The target is a hemoglobin-like flavoprotein from Gammaproteobacteria, and the sequence used here may be one domain of it. The site is a mostly helical surface on which charged and polar side chains, including several arginines, lie among hydrophobic ones.

Target sequence: MSAGNTASGDSYDDLHQSYGRCLHNGGFIERFYDVFLESHPEVKNAFANTDFNRQRRLLRRTLSNSIMFAAGSEIVKREVDKMAEIHSRHGHAPVQPHLYDYWLNSLLTAIREHDPQFNPQLEGRWREAMGQIIGHFSRKY

Starting design, a 66-residue minibinder: SLMEEVINLYEELQVMLLKAKPSAFKPETDEVVEAWFKAEELGLEEDKEKAYELAKKLLEKVKAAA

Here is the predicted structure of the unmutated complex.
Amino acid sequence: MSAGNTASGDSYDDLHQSYGRCLHNGGFIERFYDVFLESHPEVKNAFANTDFNRQRRLLRRTLSNSIMFAAGSEIVKREVDKMAEIHSRHGHAPVQPHLYDYWLNSLLTAIREHDPQFNPQLEGRWREAMGQIIGHFSRKY
Amino acid sequence: SLMEEVINLYEELQVMLLKAKPSAFKPETDEVVEAWFKAEELGLEEDKEKAYELAKKLLEKVKAAA
Repeated sequence: MSAGNTASGDSYDDLHQSYGRCLHNGGFIERFYDVFLESHPEVKNAFANTDFNRQRRLLRRTLSNSIMFAAGSEIVKREVDKMAEIHSRHGHAPVQPHLYDYWLNSLLTAIREHDPQFNPQLEGRWREAMGQIIGHFSRKY
Repeated sequence: SLMEEVINLYEELQVMLLKAKPSAFKPETDEVVEAWFKAEELGLEEDKEKAYELAKKLLEKVKAAA
């Protein structure tokens, strides 16, 4: 008998709490963009004319929605699909899929610095959850 | 603006969820997120007010459970 063969969703409560700790300490979103903009020339160029107040607001929403998407929320799936289309090869803001590695690594750098409880197991959980939305975006490219 | 207030309430909610089990509030959180998306998509003040009220109600509920 297999205990793991039923469709039961992971709530990712640990990631919601990790995100909350990052926000509580302040500077988390700003640090993410500092790292991300220096991670690759294509990234820096893509943001050359960006209103970062708006962009930081969008990231906060995106991170919360990414965790909810990984946890199986049907409600956020519509917005995730819209964003995937926007970043697809024919969308308004195309993103080459290889750039998501830089996005994820920059995110994990900021989390490591801003979550006092960060550890290798939690890193793996973040990679698992964010991999779901990154995989979705890459498939829609 | 009212949508900025919604965003601020939602961020405060995320911090308050440190003190509670986030998945216990999943239905209410989904409702807030849905109202938020509708308000951003349609831009109507009544939708923004609904998103605000739902976010505020959820924040109060989470605070009471903390």

All structures and binding outcomes described here are computed rather than measured. Each round compares a variant with the parent, meaning the best design up to that point, and every edit is to the binder. The first parent is the starting design, which has no reliably predicted position on the target.

Round 1 sets S23T + E41V against the parent, and predicted binding is weaker. Both edits put β-branched side chains, which helices tend to accommodate poorly, into helix 2, and E41V also removes a negative charge. Neither design is placed with confidence, and the effects of the two edits cannot be separated.

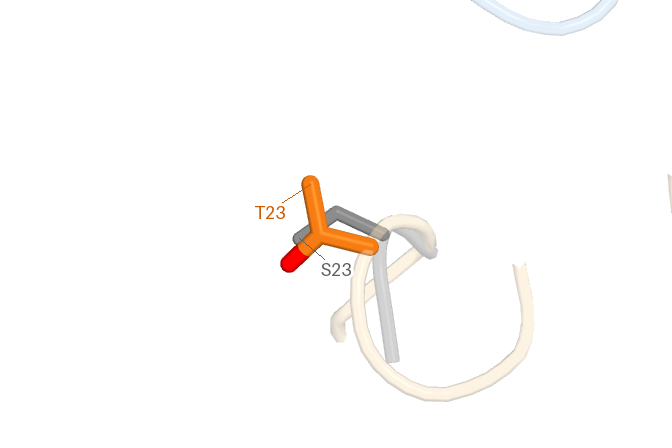
S23T, with the old binder laid onto the new pose, the old side chain gray and the new one orange; target residues, blue in close-ups, are too distant to be drawn. In every panel, a dashed line is a polar contact in that particular model; the text counts only contacts that most of the models share.

In round 2, variant I7D has lower predicted affinity for the target than the parent. The edit replaces a hydrophobic side chain in helix 1 with a short, charged one. Aspartate is costly to bury and forms helices poorly, either of which could matter, but there are no dependable contacts to test these ideas against.

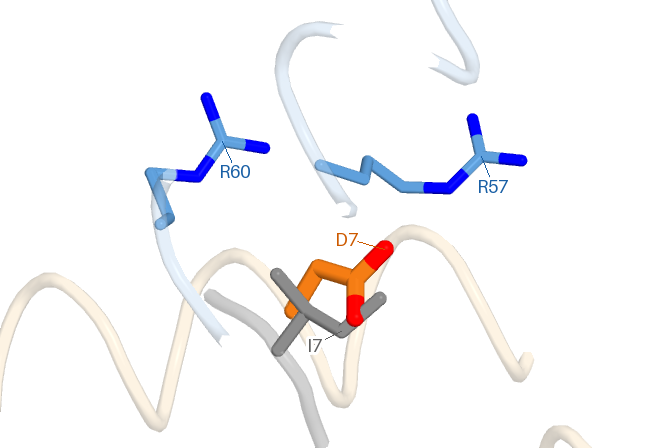
I7D, shown with target residues R57 and R60.

Checked in silico in round 3, V15A + V33W looks like a downgrade. One valine shrinks to a methyl group in helix 1, while another becomes a bulky indole in helix 2. Lost packing at the first position and crowding at the second are both plausible, but the pose is uncertain and neither edit is tested alone.

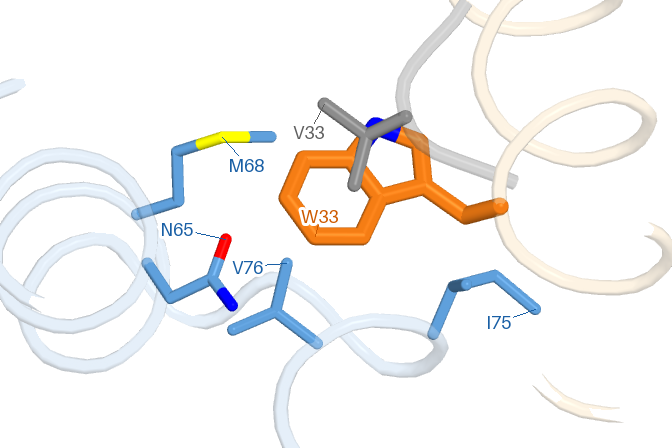
V33W, shown with target residues N65, M68, I75 and V76.

Round 4 compares E40Q with the parent, and modelled binding is weaker. Glutamine keeps nearly the size and shape of this helix 2 glutamate while removing its charge. The result therefore suggests that the negative charge is useful, although no partner for it can be assigned reliably in either model.

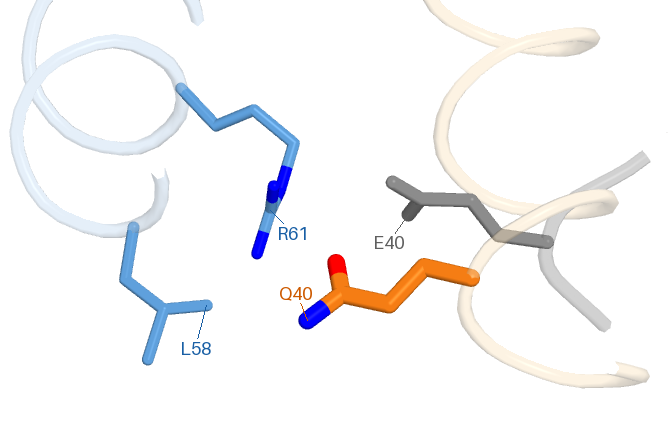
E40Q, shown with target residues L58 and R61.

For E11I, in round 5, computed affinity is lower than the parent's. A flexible, acidic side chain in helix 1 gives way to a branched hydrocarbon that can form neither hydrogen bonds nor salt bridges. The position may prefer a long polar residue, though the binder's placement is too uncertain to show why.

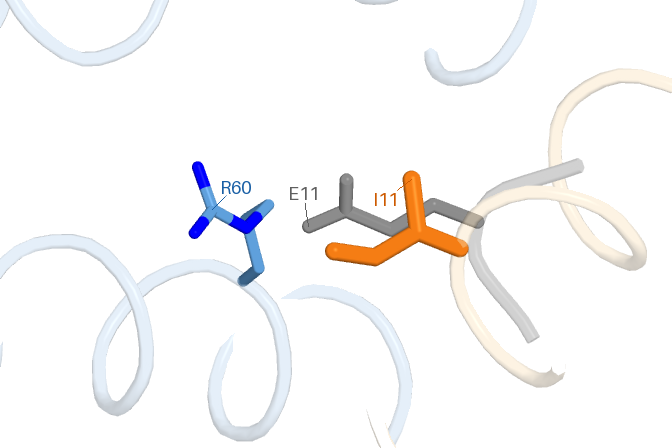
E11I, shown with target residue R60.

Round 6 checks K21I, which is predicted to be a step down. The edit takes a positive charge out of the loop between the binder's helices and puts a hydrophobic group in its place. Loops are often exposed to water, where lysine is the more comfortable residue, but no trustworthy contacts support that explanation here.

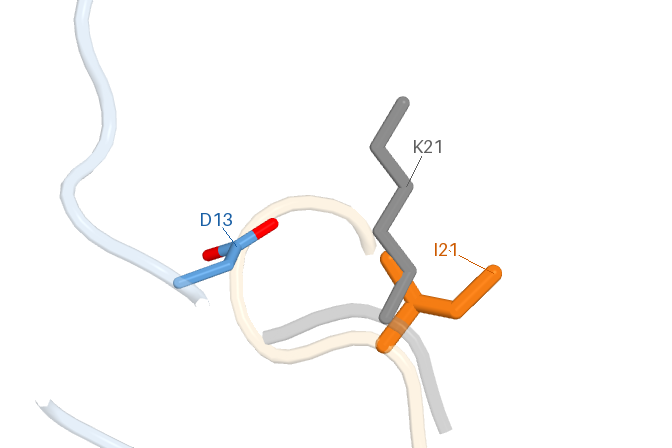
K21I, shown with target residue D13.

In round 7, V15L is predicted to bind more weakly than the parent. Leucine keeps this helix 1 position hydrophobic, adds a carbon and moves the branch point outward. Since leucine generally suits helices better than valine does, shape is a likelier cause than helix stability, but the unresolved pose leaves the question open.

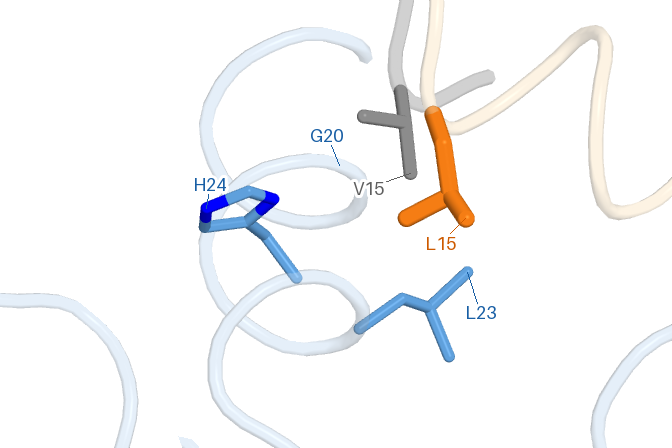
V15L, shown with target residues G20, L23 and H24.

The round 8 variant, D30V + E40Y, has lower expected affinity than the parent. Helix 2 loses two acidic side chains and gains a small hydrophobic one and an aromatic one, again without a convincing placement. The outcome agrees with E40Q in suggesting a role for charge at position 40, although D30V could equally be responsible.

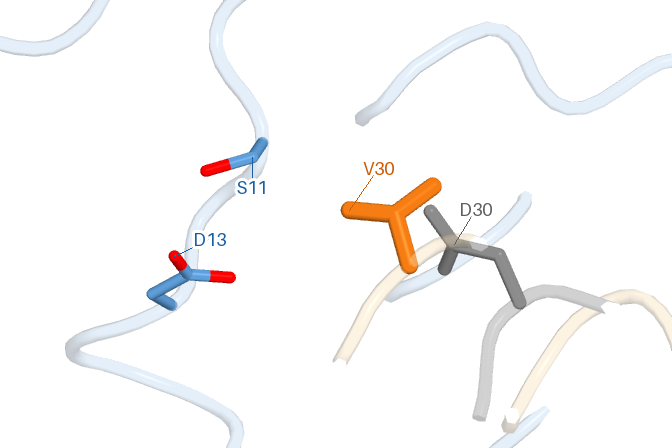
D30V, with the old binder laid onto the new pose and target residues S11 and D13 drawn.

Evaluated computationally in round 9, F37D looks like a downgrade. A large aromatic ring in helix 2 is replaced by a small carboxylate, which removes packing surface and adds charge to an already acidic stretch. Either change could account for the loss, and the modelled contacts are too unreliable to distinguish them.

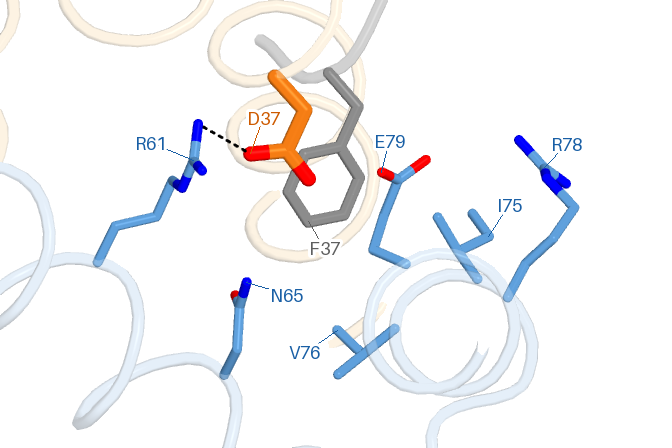
F37D, shown with target residues R61, N65, I75, V76, R78 and E79.

Round 10 sets F37H against the parent, and predicted binding is about equivalent. Histidine is more polar than phenylalanine but retains a flat ring. Taken with F37D, this suggests that position 37 tolerates some polarity if a ring remains. The pose is still uncertain, and the parent keeps its phenylalanine.

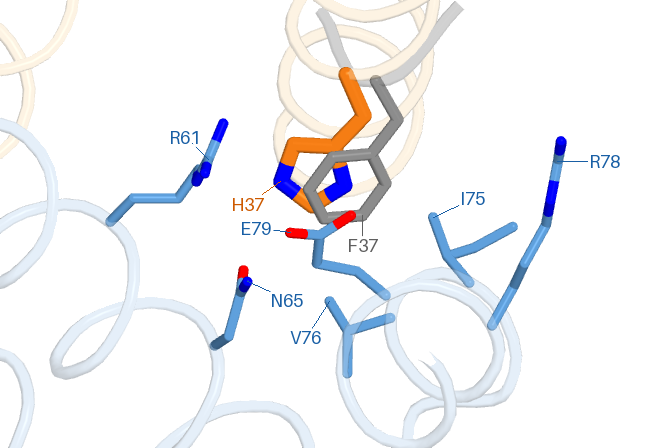
F37H, shown with target residues R61, N65, I75, V76, R78 and E79.

In round 11, variant K21H has lower modelled affinity than the parent. Histidine is polar, but it is shorter than lysine and mostly uncharged at neutral pH. Because isoleucine also falls short at this loop position, lysine's charge or reach may be what matters, an inference made without a dependable model of the complex.

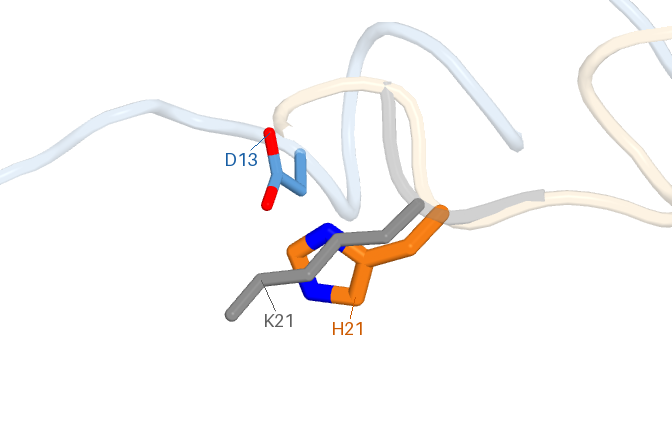
K21H, shown with target residue D13.

Round 12 checks S23Q in silico, and it looks like a poorer binder. Serine near the start of a helix, as here in helix 2, can make short-range hydrogen bonds in little space. Both glutamine and the earlier threonine are larger, so a small residue may be preferred, but threonine came with another edit and none of these poses is secure.

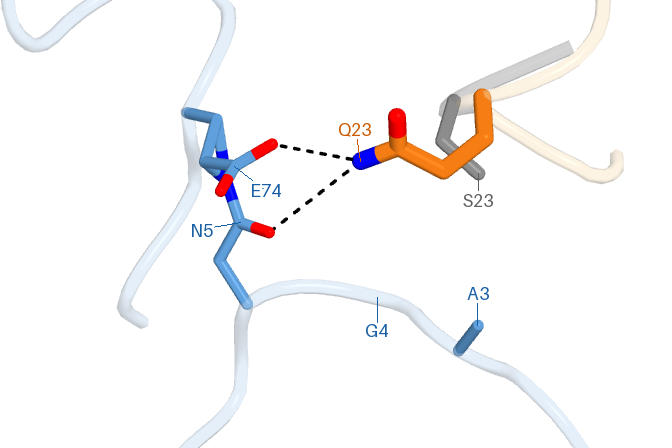
S23Q, with the old binder laid onto the new pose and target residues A3, G4, N5 and E74 drawn.

Round 13 compares L18A with the parent, and predicted binding is far stronger. The binder now takes a well-defined position, with A18 in helix 1 resting against target Q17 and G20. Glycine has no side chain, so the target helix can be approached very closely there by a residue that is itself small. The likely explanation is that leucine holds the helices apart, whereas alanine's methyl group lets them meet and allows the surrounding interface to form. A leucine clash remains an inference, because the old pose is unreliable. L18A is carried forward.

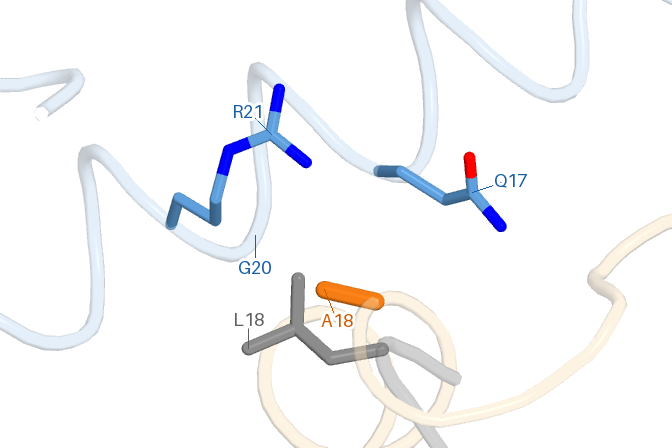
L18A, shown with target residues Q17, G20 and R21.

In round 14, variant L17F has higher predicted affinity than the parent. The binder's leucine, in helix 1, only grazes target Q17, and the phenylalanine lightly brushes both H16 and Q17. Nearby packing also shifts: binder A18 gains contact with target R21 and loses it with Q17, while binder V15 leaves target H24. The ring's own contacts seem too slight to explain the gain, which may instead reflect a small adjustment in how helix 1 sits. L17F joins L18A in the parent.

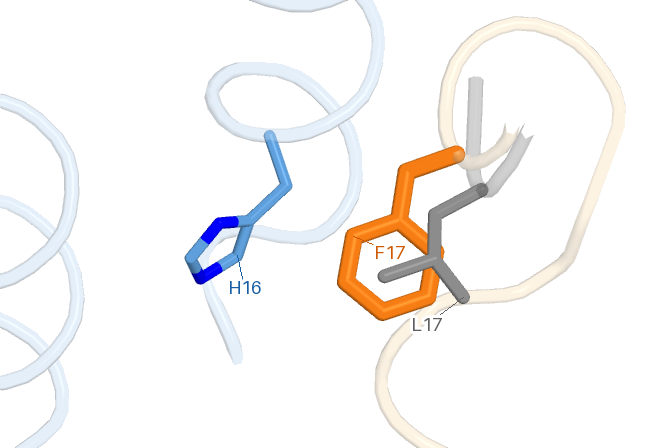
L17F, shown with target residue H16.

Checked computationally in round 15, E11K + W36M looks like an upgrade. In helix 1, binder E11 lies against target R60 and forms a salt bridge with it. K11 keeps the packing but brings a positive charge close to the arginine, which would ordinarily be unfavorable. In helix 2, M36 rests against target R61, as the tryptophan does in the parent. Elsewhere, binder Y10 gains packing with R61, and binder I7 loses contact with target R57.

The slimmer, more flexible methionine may leave room for R61 to settle against Y10, outweighing the lost salt bridge. However, neither edit is isolated, so the lysine could be helpful, neutral or a tolerated cost. Both edits are carried forward.

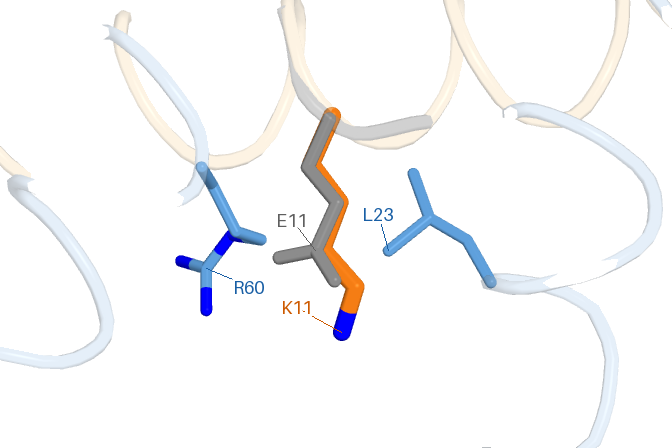
E11K, shown with target residues L23 and R60.

Round 16 sets E34Q against the parent, and computed binding is about the same. Glutamate and glutamine at this helix 2 position both lie against target I75. An isoleucine offers no partner for a charge, so the contact probably depends on the shape that the two side chains share. The parent retains E34.

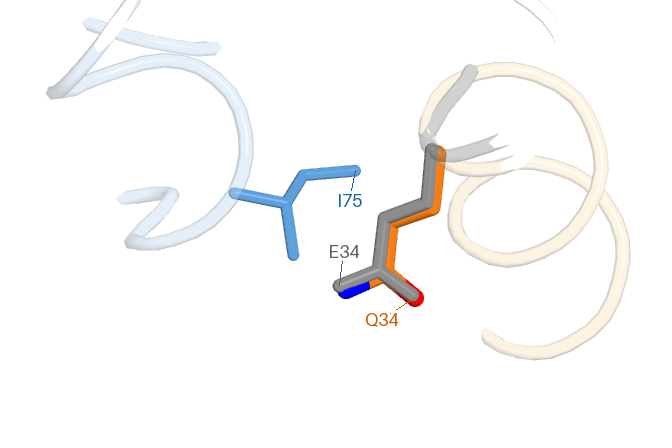
E34Q, shown with target residue I75.

For A20E, in round 17, predicted affinity is lower than the parent's. This binder loop residue forms a hydrogen bond to target Q17 through its backbone, and the bond persists after the edit. The contacts thus do not explain the loss, although a larger, charged side chain might alter the loop's preferred shape. The edit is dropped.

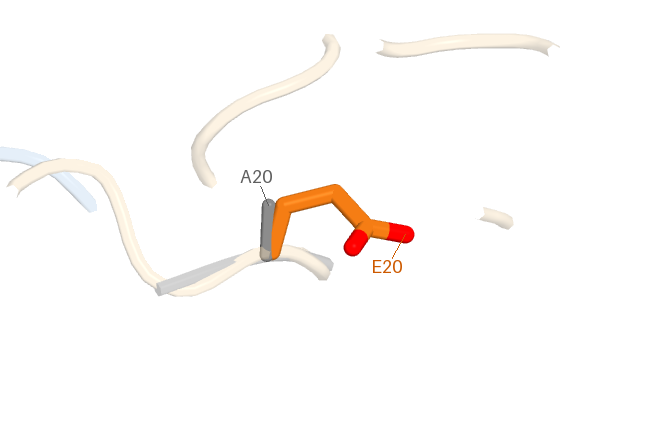
A20E, with no target residue near enough to be drawn.

The best design in the series is the round 15 variant, which differs from the start by E11K + L17F + L18A + W36M. It is predicted to bind far better than the starting design, and its interface is modelled with confidence.

Final sequence: SLMEEVINLYKELQVMFAKAKPSAFKPETDEVVEAMFKAEELGLEEDKEKAYELAKKLLEKVKAAA

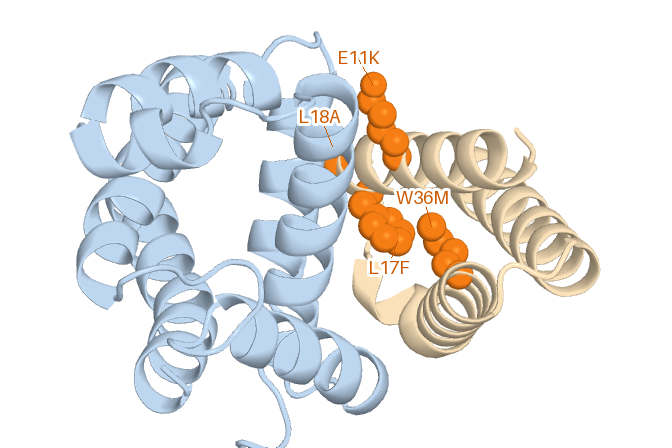
The whole final complex, with the target pale blue, the binder pale orange and the side chains that differ from the start shown as orange spheres.

Against this target, the predictions favor above all a small side chain at binder position 18, where alanine fits against target G20 and R21. The rest of helix 1 combines packing with hydrogen bonding. Binder Y10 and Q14 both hydrogen-bond to target S64, with Y10 also lying against target R61 and Q14 against target Y19. Binder V15 meets target L23, and phenylalanine is preferred to leucine at the edge of the interface at position 17.

The loop and the start of helix 2 engage target D13, which forms a salt bridge with binder K21 and hydrogen bonds with both the backbone and the side chain of binder S23. Between them, P22 sits against target D13, H16 and Q17. This arrangement suggests a long, positive residue at 21 and a small hydrogen-bonding one at 23, consistent with the variants tried there.

Further along helix 2, the models favor hydrophobic packing followed by acidic residues. Binder V33 covers target M68 and I75, with binder D30 and E34 also against I75, and binder F37 lies on target V76 and E79. Binder M36 meets target R61, while E40 and E41 form salt bridges with target R61 and R78, respectively. Charge appears to matter at position 40 and to be dispensable at 34. A salt bridge at position 11 is not required either, at least alongside M36.

The predictions disfavor leucine's bulk at 18 or 15, aspartate at 7 or 37, isoleucine at 11, glutamate at 20, glutamine at 23, and loss of charge at 21 or 40. Most of these comparisons come from a parent with an uncertain pose, so their link to the final contacts is inferred. The clearest preference is for a binder that leaves room for helix 1 to lie close against target G20.